The target is a DUF1284 domain-containing protein from Candidatus Methanoperedenaceae.

Target sequence: MIPKLRGHHLICLHFFKGEGYSEEFIKNIYNVLKNQKMKVADGADDICTKCPNLVEGKCASREYSDEDIRAQDTEALRLLELEPGMVVGWQNIAEMLPPILDEWRARFCNECKYSKVCFG

Starting antibody Fv, with heavy (HC) and light (LC) chains each numbered sequentially: VH: QVQLQQSGTELKKPGASVKISCKATGYKITSFAAEWIKQRPGHGLEWIGEIYIRSGETNYNENFKGKATFTANTSSNTVYMQLSSLTSEDSAVYYCARTGITGTPDYWGQGTLVTVSA VL: DIVMTQSQKFMSTSVGDRVSVTCKASQNIDGVVAWYQEKPGQSPKTLIYSADKRASGVPDRFTGSASGTDFTLTITNVQSEDLAEYFCQQYADDPYTFGGGTKLEIK

Predicted structure:
């Protein structure tokens, strides 16, 4: 079955360098990223299922509430011109990133603890 | 304007091979997956498989493994499908298509008729 | 493989009518269904993706819907140019299988 990815994962996981919350979380990301197609999710996705911050179907951390994460998802989908329920090629998304990446980074990556890892 | 132009009609003997070309204009083939569909009279549509040109990865319907082979030439912006060891069951119209952002074909070639007869 | 079943091979209707073409999946596919129109002498054309979303340029008289594993393409205000064969396809899991097709005749 095609894995599900929420909006900000469709962008940020193109820059994934093997850093995350736990070995199980990281292993799940690599397994998901072996797939060539992804289904756009609304809310918690197949990455979130192994995330220690997932509580009662909501993703929240010390830095971000579930509402904050959903707002990032909404903006990611707007920039990519995608909707929940669409099936998209992972390589197609990679081609869509260059024209939107400066705006994405300015809005969400300046305060992100992984910014130097993703773009370093 | 996006267009997919396929090579012309092929008449082949059983046991031969055929290579169908699908030349893309209006976009770079490295930016989209391509897929191939078989249509036999009275049998509807059958998905043969897909190629992700940038990575070179292919995904074949099990029924076509060993039968169909996908390749691409980025310099000529052309995708190819080769059918080997032809039998009468391979007589069909073959379509190439670009897999759009929606995950479905957004542009189709005009089709290539392959006829296999003794 | 996921089997897509279109139980009616032929349907007949009249201009201005409403017609529904049905398709059933052999398992849950989470709405990852497309509908295609193939007019005589033309290549297939995508009408609907993700069960209920219209492809670019498709008139709004074509609508898709889903209920569990049952999928429906509805054509309202049928026009003479809607003479075609209609296919469903699942693209949730490879191989991306098609239904057998439904030929729509316009009286």
């Amino acid at each position: 079955m095609i894995p599900k990815l929420r909006g900000h994962h469709l962008i940020c996981l193109h820059f994934f360098k093997g850093e995350g919350y736990s070995e199980e979380f990281i292993k799940n990301i690599y397994n998901v990223l072996k797939n060539q197609k992804m289904k756009v999710a609304d809310g918690a996705d197949d990455i979130c299922t192994k995330c220690p911050n997932l509580v009662e179907g909501k993703c929240a951390s010390r830095e971000y509430s579930d509402e904050d994460i959903r707002a990032q998802d909404t903006e990611a989908l707007r920039l990519l011109e995608l909707e929940p329920g669409m099936v998209v090629g992972w390589q197609n998304i990679a081609e869509m990133l260059p024209p939107i990446l400066d705006e994405w980074r300015a809005r969400f990556c300046n305060e992100c603890k992984y910014s130097k890892v993703c773009f370093g | 304007q996006v267009q997919l132009q396929q090579s012309g009609t092929e008449l082949k003997k059983p046991g031969a091979s055929v290579k169908i070309s699908c030349k893309a204009t209006g976009y770079k083939i490295t930016s989209f997956a391509a897929e191939w569909i078989k249509q036999r009279p009275g049998h509807g549509l059958e998905w043969i498989g897909e190629i992700y040109i940038r990575s070179g990865e292919t995904n074949y319907n099990e029924n076509f493994k060993g039968k169909a082979t996908f390749t691409a030439n980025t310099s000529s912006n052309t995708v190819y499908m080769q059918l080997s060891s032809l039998t009468s069951e391979d007589s069909a119209v073959y379509y190439c298509a670009r897999t759009g952002i929606t995950g479905t074909p957004d542009y189709w070639g005009q089709g290539t008729l392959v006829t296999v007869s003794a | 493989d996921i089997v897509m079943t279109q139980s009616q091979k032929f349907m007949s209707t009249s201009v201005g009518d409403r017609v529904s073409v049905t398709c059933k999946a052999s398992q849950n596919i989470d709405g990852v269904v497309a509908w295609y129109q193939e007019k005589p002498g033309q290549s297939p054309k995508t009408l609907i993706y993700s069960a209920d979303k219209r492809a670019s340029g498709v008139p709004d008289r074509f609508t898709g819907s889903a209920s569990g594993t049952d999928f429906t393409l509805t054509i309202t205000n049928v026009q003479s140019e809607d003479l075609a064969e209609y296919f469903c396809q699942q693209y949730a899991d490879d191989p991306y299988t098609f239904g057998g097709g439904t030929k729509l005749e316009i009286k």

Every structure here, and every gain, loss or tie, is a computational estimate rather than a measurement.

## Step 1: LC 92 and 93

With leucine in place of LC Ala92 and serine in place of LC Asp93, both in CDR-L3, the design comes out level with the starting template in the prediction. Ala92 only grazes target Met1 and Ile2, whereas the longer leucine rests against Met1. Serine, however, gives up the contact that Asp93 makes with that same methionine. One contact seems simply to replace another, and neither mutation is kept.

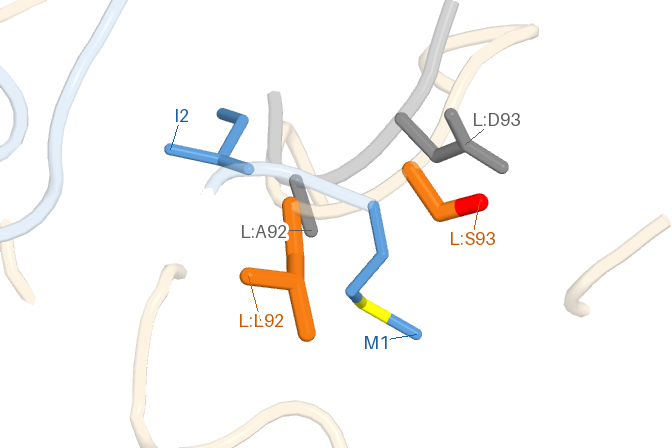
Leucine in place of LC Ala92 and serine in place of LC Asp93 near target Met1 and Ile2, with old side chains gray, new ones orange and target residues blue. Dashes in these pictures mark polar contacts in a single prediction; the discussion ignores those that don't recur across predictions.

## Step 2: HC 52 and LC 31

Phenylalanine in place of HC Tyr52, together with aspartate in place of LC Gly31, comes out ahead in the prediction. The CDR-H2 tyrosine lies against target Gln36, and phenylalanine keeps that contact while adding Lys37. A ring without a hydroxyl may sit more easily beside the lysine's hydrocarbon stem. Position 31, in CDR-L1, has no lasting target contact with either residue. The two effects cannot be separated, and both mutations enter the template.

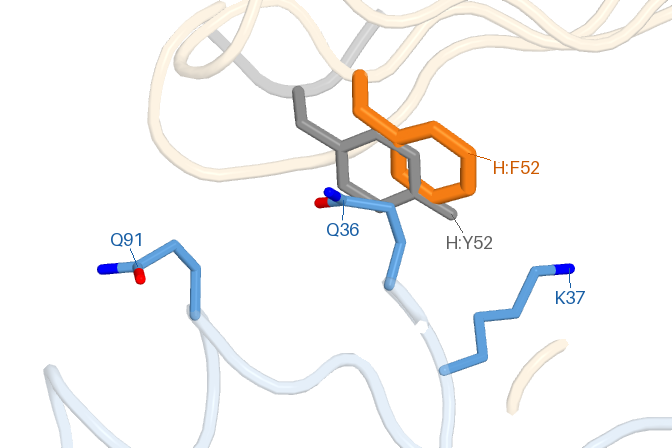
Phenylalanine in place of HC Tyr52, with target Gln36, Lys37 and Gln91.

## Step 3: HC 52 and LC 49

This step puts tyrosine in place of HC Phe52 and phenylalanine in place of LC Tyr49, and the prediction is a tie. The restored tyrosine touches target Gln36 but no longer Lys37. At framework position 49, either ring lies against target Met86, while nearby LC Lys53 stops nestling against target Glu83. Since tyrosine returns at no evident net cost, Phe52 may not explain the previous gain by itself. The template stays as it is.

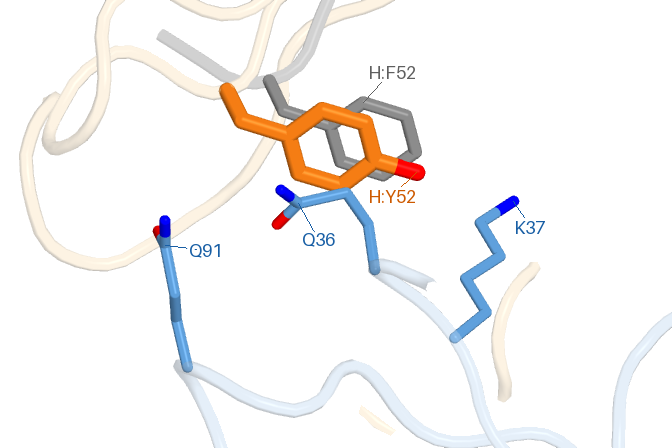
Tyrosine in place of HC Phe52, with target Gln36, Lys37 and Gln91.

## Step 4: HC 57 and 103

Aspartate in place of HC Glu57 and alanine in place of HC Gly103 bring the design out ahead in the prediction. The shorter acid in CDR-H2 keeps the hydrogen bond to target Gln36 but no longer lies along it. In CDR-H3, glycine's backbone hydrogen bond to the backbone of target Val87 gives way to nonpolar contact between alanine and that valine. Alanine's methyl group could bury a little surface and steady the loop, though the contacts alone do not explain the gain. Both mutations are carried forward.

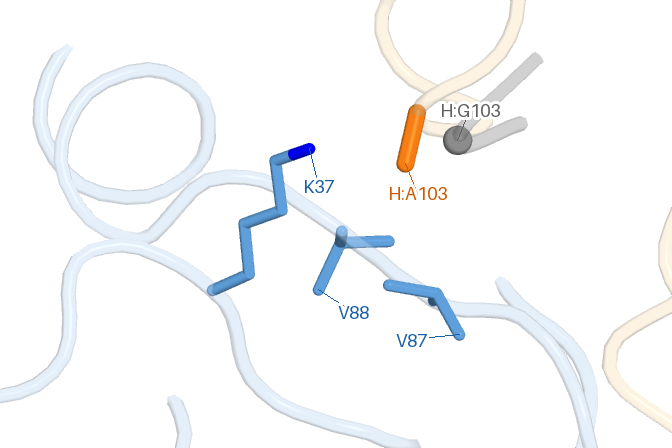
Alanine in place of HC Gly103, with target Lys37, Val87 and Val88.

## Step 5: HC 31 and 53

Asparagine in place of HC Ser31, paired with proline in place of HC Ile53, leaves the prediction about even. In CDR-H1, serine's backbone hydrogen bond to target Asn92 disappears, and asparagine merely brushes Glu95 and Met96. Neither residue at position 53 engages the target consistently.

The binder also shifts. HC Phe52 leaves target Gln36 and Lys37 for the helix bearing Gln91, Asn92 and Glu95, and HC Glu50 loses its salt bridge to Lys37. Gains and losses appear to cancel, and the template is unchanged.

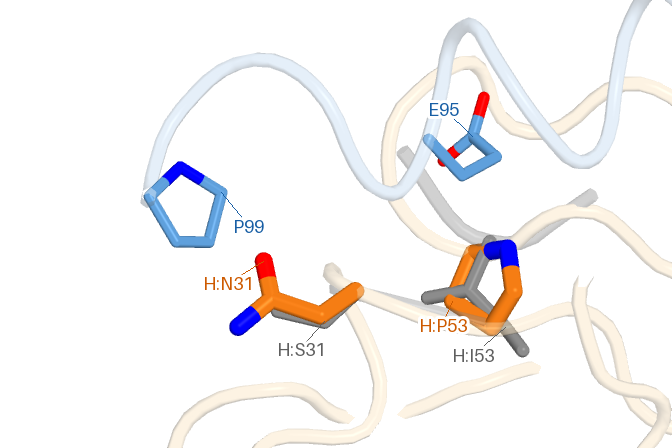
Asparagine in place of HC Ser31 and proline in place of HC Ile53 near target Glu95 and Pro99, with the old binder laid onto the new pose.

## Step 6: HC 101 and LC 29

The design neither gains nor loses ground in the prediction with methionine in place of HC Ile101 and threonine in place of LC Ile29. In CDR-H3, the longer, flexible methionine retains isoleucine's contact with target Asn92 and also reaches Met96. Position 29 stays out of steady contact, and LC Asp93 lets go of target Met1. The extra reach brings no net benefit in this pairing, so neither mutation is adopted.

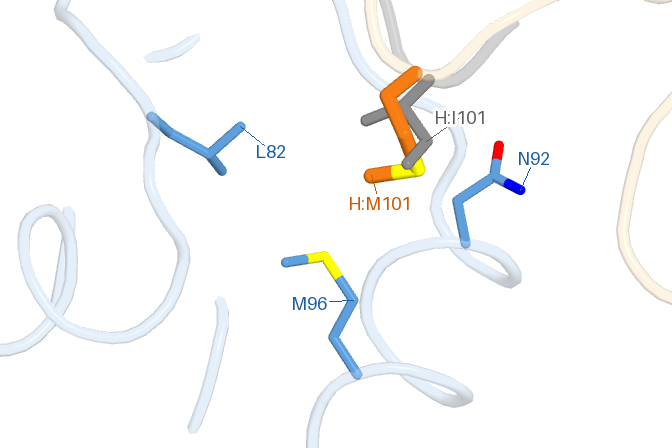
Methionine in place of HC Ile101, with target Leu82, Asn92 and Met96.

## Step 7: HC 101 and LC 53

Given proline in place of HC Ile101 and phenylalanine in place of LC Lys53, the design comes out ahead in the prediction. Where isoleucine meets target Asn92, proline settles against Leu82 and Met96 and forms a backbone-to-backbone hydrogen bond with Gly89. Its compact, nonpolar ring suits those greasy neighbours and may hold the loop in shape. In CDR-L2, lysine's salt bridge to target Glu83 is lost, but phenylalanine keeps the Met86 contact and spreads over Glu83 and Gly85, where the absence of a side chain leaves room for a flat ring.

The pose moves too. HC Phe52 trades target Gln36 for Gln91, Asn92 and Glu95, while the bond from HC Ser31 to Asn92 and the salt bridge from HC Glu50 to Lys37 both break. A similar move yields only a tie in step 5, so the new contacts of the mutated pair probably matter. Both join the template.

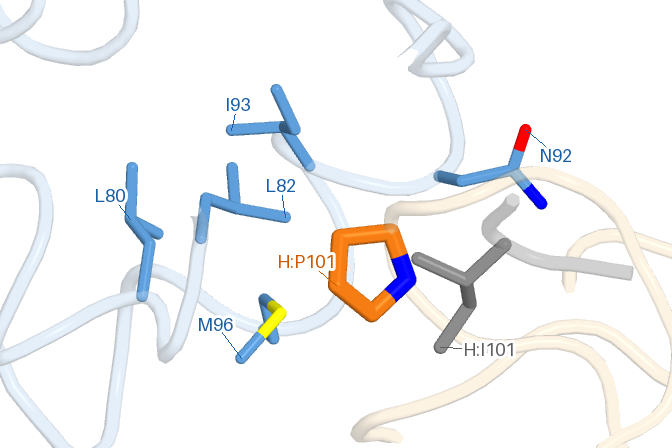
Proline in place of HC Ile101, with target Leu80, Leu82, Asn92, Ile93 and Met96.

## Step 8: HC 54 and LC 53

Next come phenylalanine in place of HC Arg54 and serine in place of LC Phe53, and the design comes out far behind in the prediction. No reliable binding arrangement emerges, so only the old contacts offer clues. Arg54 lies against target Pro98 and hydrogen-bonds through its backbone to Glu95, and a rigid ring may fit there less well than a flexible, positive chain. Serine is too small to cover target Glu83, Gly85 and Met86 as Phe53 does. Either change could be responsible, and both are dropped.

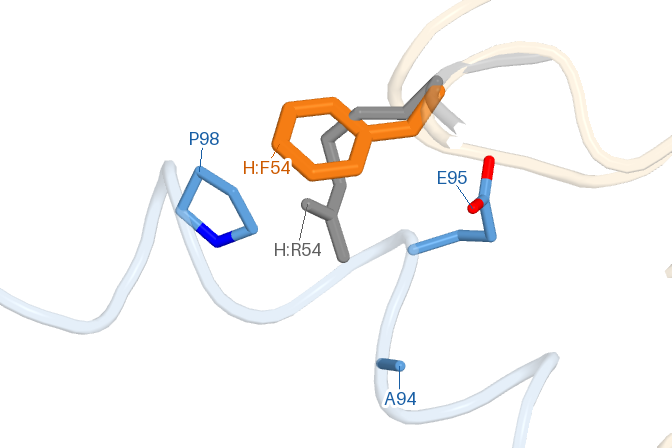
Phenylalanine in place of HC Arg54 near target Ala94, Glu95 and Pro98, with the variant laid onto the earlier design's pose.

## Step 9: HC 55 and LC 32

Leucine in place of HC Ser55 with threonine in place of LC Val32 falls far behind in the prediction. The variant's position on the target is uncertain. In the template, Ser55 hydrogen-bonds to target Gln91, which a leucine side chain cannot do. Val32 rests on target Val87, and threonine, though similar in shape, brings a hydroxyl to that nonpolar contact. Both are plausible mismatches, and the template stands.

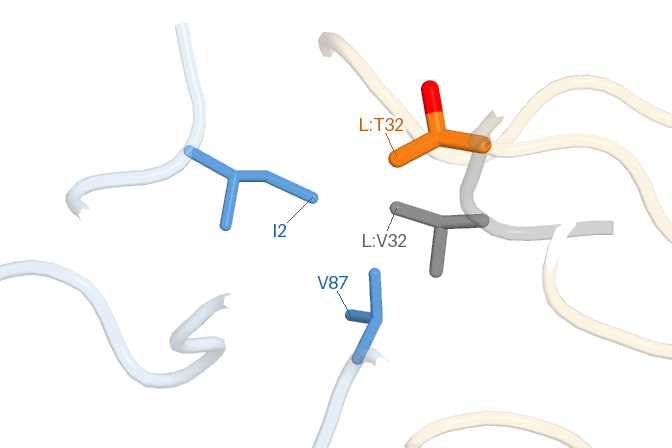
Threonine in place of LC Val32, with target Ile2 and Val87.

## Step 10: HC 30 and LC 50

Combining arginine in place of HC Thr30 with isoleucine in place of LC Ser50 puts the design well behind in the prediction. The complex cannot be modelled with confidence. Thr30 only skims target Glu95, whereas Ser50 sits against Met86 and Val87 and hydrogen-bonds to the Val87 backbone. Isoleucine has no hydroxyl and may crowd this strand, although a penalty from the long arginine cannot be excluded. Neither is retained.

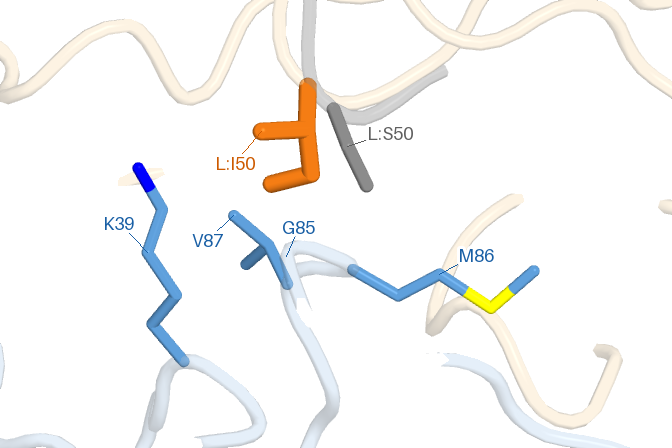
Isoleucine in place of LC Ser50 near target Lys39, Gly85, Met86 and Val87, with the variant laid onto the earlier design's pose.

## Step 11: HC 31 and 55

With aspartate in place of HC Ser31 and threonine in place of HC Ser55, the design comes out level in the prediction. Like serine, aspartate stays at the fringe of target Glu95, Met96 and Pro99. Threonine loses the hydrogen bond to target Gln91 and only grazes Gln91 and Glu95. That bond therefore looks dispensable, at least with a small polar replacement. The template does not change.

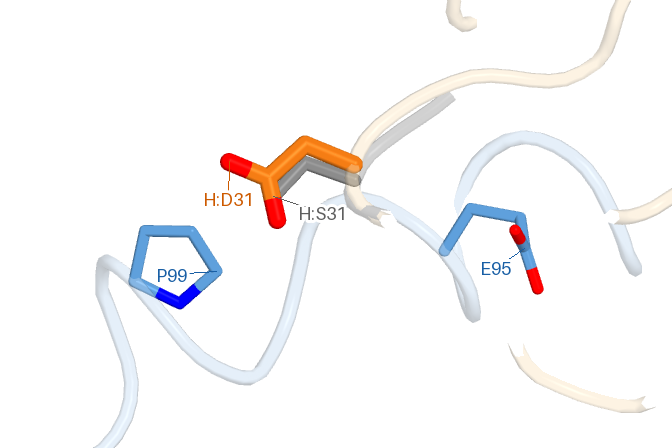
Aspartate in place of HC Ser31, with target Glu95 and Pro99.

## Step 12: HC 31 and 52

Asparagine in place of HC Ser31 and tyrosine in place of HC Phe52 come out behind in the prediction. The binder slides toward its starting arrangement, with tyrosine leaving the target helix for Gln36. Asn31, no longer peripheral, and HC Thr30 form backbone hydrogen bonds to target Gln91, and salt bridges return from HC Glu50 to Lys37 and from HC Arg54 to Glu95. In exchange, Arg54 loses its backbone bond to Glu95 and its contact with Pro98, and HC Ser55 releases Gln91.

Each mutation appears in an earlier tie, so the cost probably depends on their combination or on this template's pose. Both are set aside.

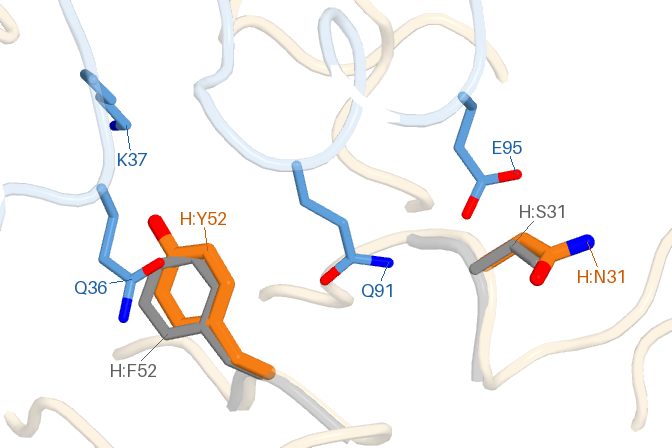
Tyrosine in place of HC Phe52 and asparagine in place of HC Ser31 near target Gln36, Lys37, Gln91 and Glu95, with the old binder laid onto the new pose.

## Step 13: HC 31 and LC 50

The prediction places the design far behind when it carries threonine in place of HC Ser31 and histidine in place of LC Ser50. No dependable model of the complex results. Position 31 barely reaches the target helix and accepts aspartate in step 11, so suspicion falls more on position 50. Histidine can hydrogen-bond, but its ring may not fit where serine meets target Met86 and Val87. The template is kept.

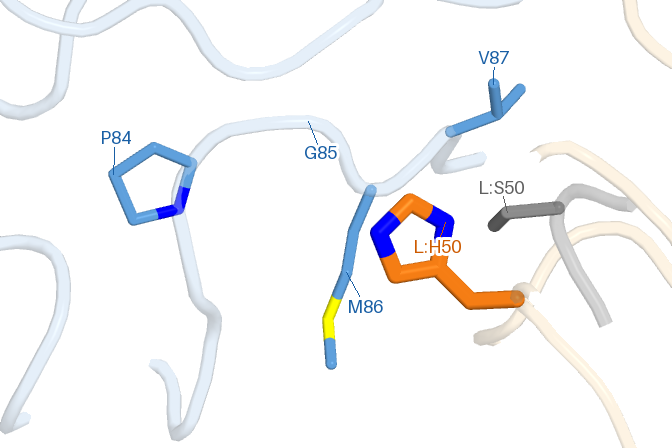
Histidine in place of LC Ser50, with target Pro84, Gly85, Met86 and Val87.

## Step 14: HC 55 and LC 53

Alanine in place of HC Ser55, along with leucine in place of LC Phe53, comes out behind by a wide margin in the prediction. Alanine lacks serine's hydrogen bond and only brushes target Gln36 and Gln91. Leucine abandons target Glu83 and Gly85 and scarcely reaches Met86. As the pose shifts, HC Phe52 leaves the helix, and this apparently outweighs backbone bonds from HC Ser31 to target Gln91 and Asn92 and the restored salt bridge from HC Glu50 to Lys37. Because step 11 tolerates losing the Ser55 bond, the missing aromatic ring is the likelier cause. Neither mutation is kept.

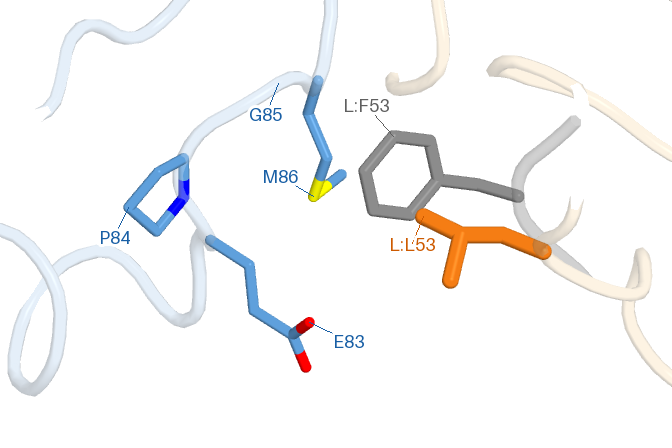
Leucine in place of LC Phe53, with target Glu83, Pro84, Gly85 and Met86.

## The resulting design

The best design is the template from step 7, which comes out far ahead of the start in the prediction and has a confidently modelled interface. It carries HC Phe52, Asp57, Pro101 and Ala103, and LC Asp31 and Phe53.

Its sequence is: VH: QVQLQQSGTELKKPGASVKISCKATGYKITSFAAEWIKQRPGHGLEWIGEIFIRSGDTNYNENFKGKATFTANTSSNTVYMQLSSLTSEDSAVYYCARTGPTATPDYWGQGTLVTVSA VL: DIVMTQSQKFMSTSVGDRVSVTCKASQNIDDVVAWYQEKPGQSPKTLIYSADFRASGVPDRFTGSASGTDFTLTITNVQSEDLAEYFCQQYADDPYTFGGGTKLEIK

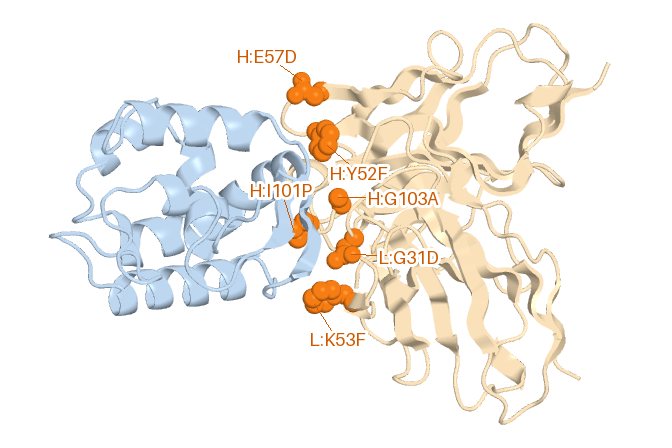
The whole final complex, with the target pale blue, the binder pale orange and side chains that differ from the start as orange spheres.

## What the target wants

The predictions favor a binder that holds the target's helix and the neighbouring strand together, though paired mutations make each single-residue preference an inference. On the helix, they favor phenylalanine at HC 52 against Gln91, Asn92 and Glu95, arginine at HC 54 beside Pro98, and small polar residues at HC 55 and 57 near Gln91. Proline at HC 101 links the two elements by touching target Leu82 and Met96 and bonding to Gly89.

Along the strand, the favored residues are an aromatic ring at LC 53 over target Glu83, Gly85 and Met86, another at LC 49 against Met86, a small serine at LC 50 by the Val87 backbone, and nonpolar valine at LC 32. In the final pose, LC Asp31 forms a salt bridge with target Lys39, while HC Ala103, LC Tyr91 and LC Tyr96 surround Lys37.

The predictions argue against bulk at LC 50 and against smaller, non-aromatic replacements for LC Phe53. More tentatively, they disfavor large hydrophobic residues at HC 54 or 55 and a polar group at LC 32. Regaining the starting salt bridges does not appear worth pulling HC Phe52 off the helix.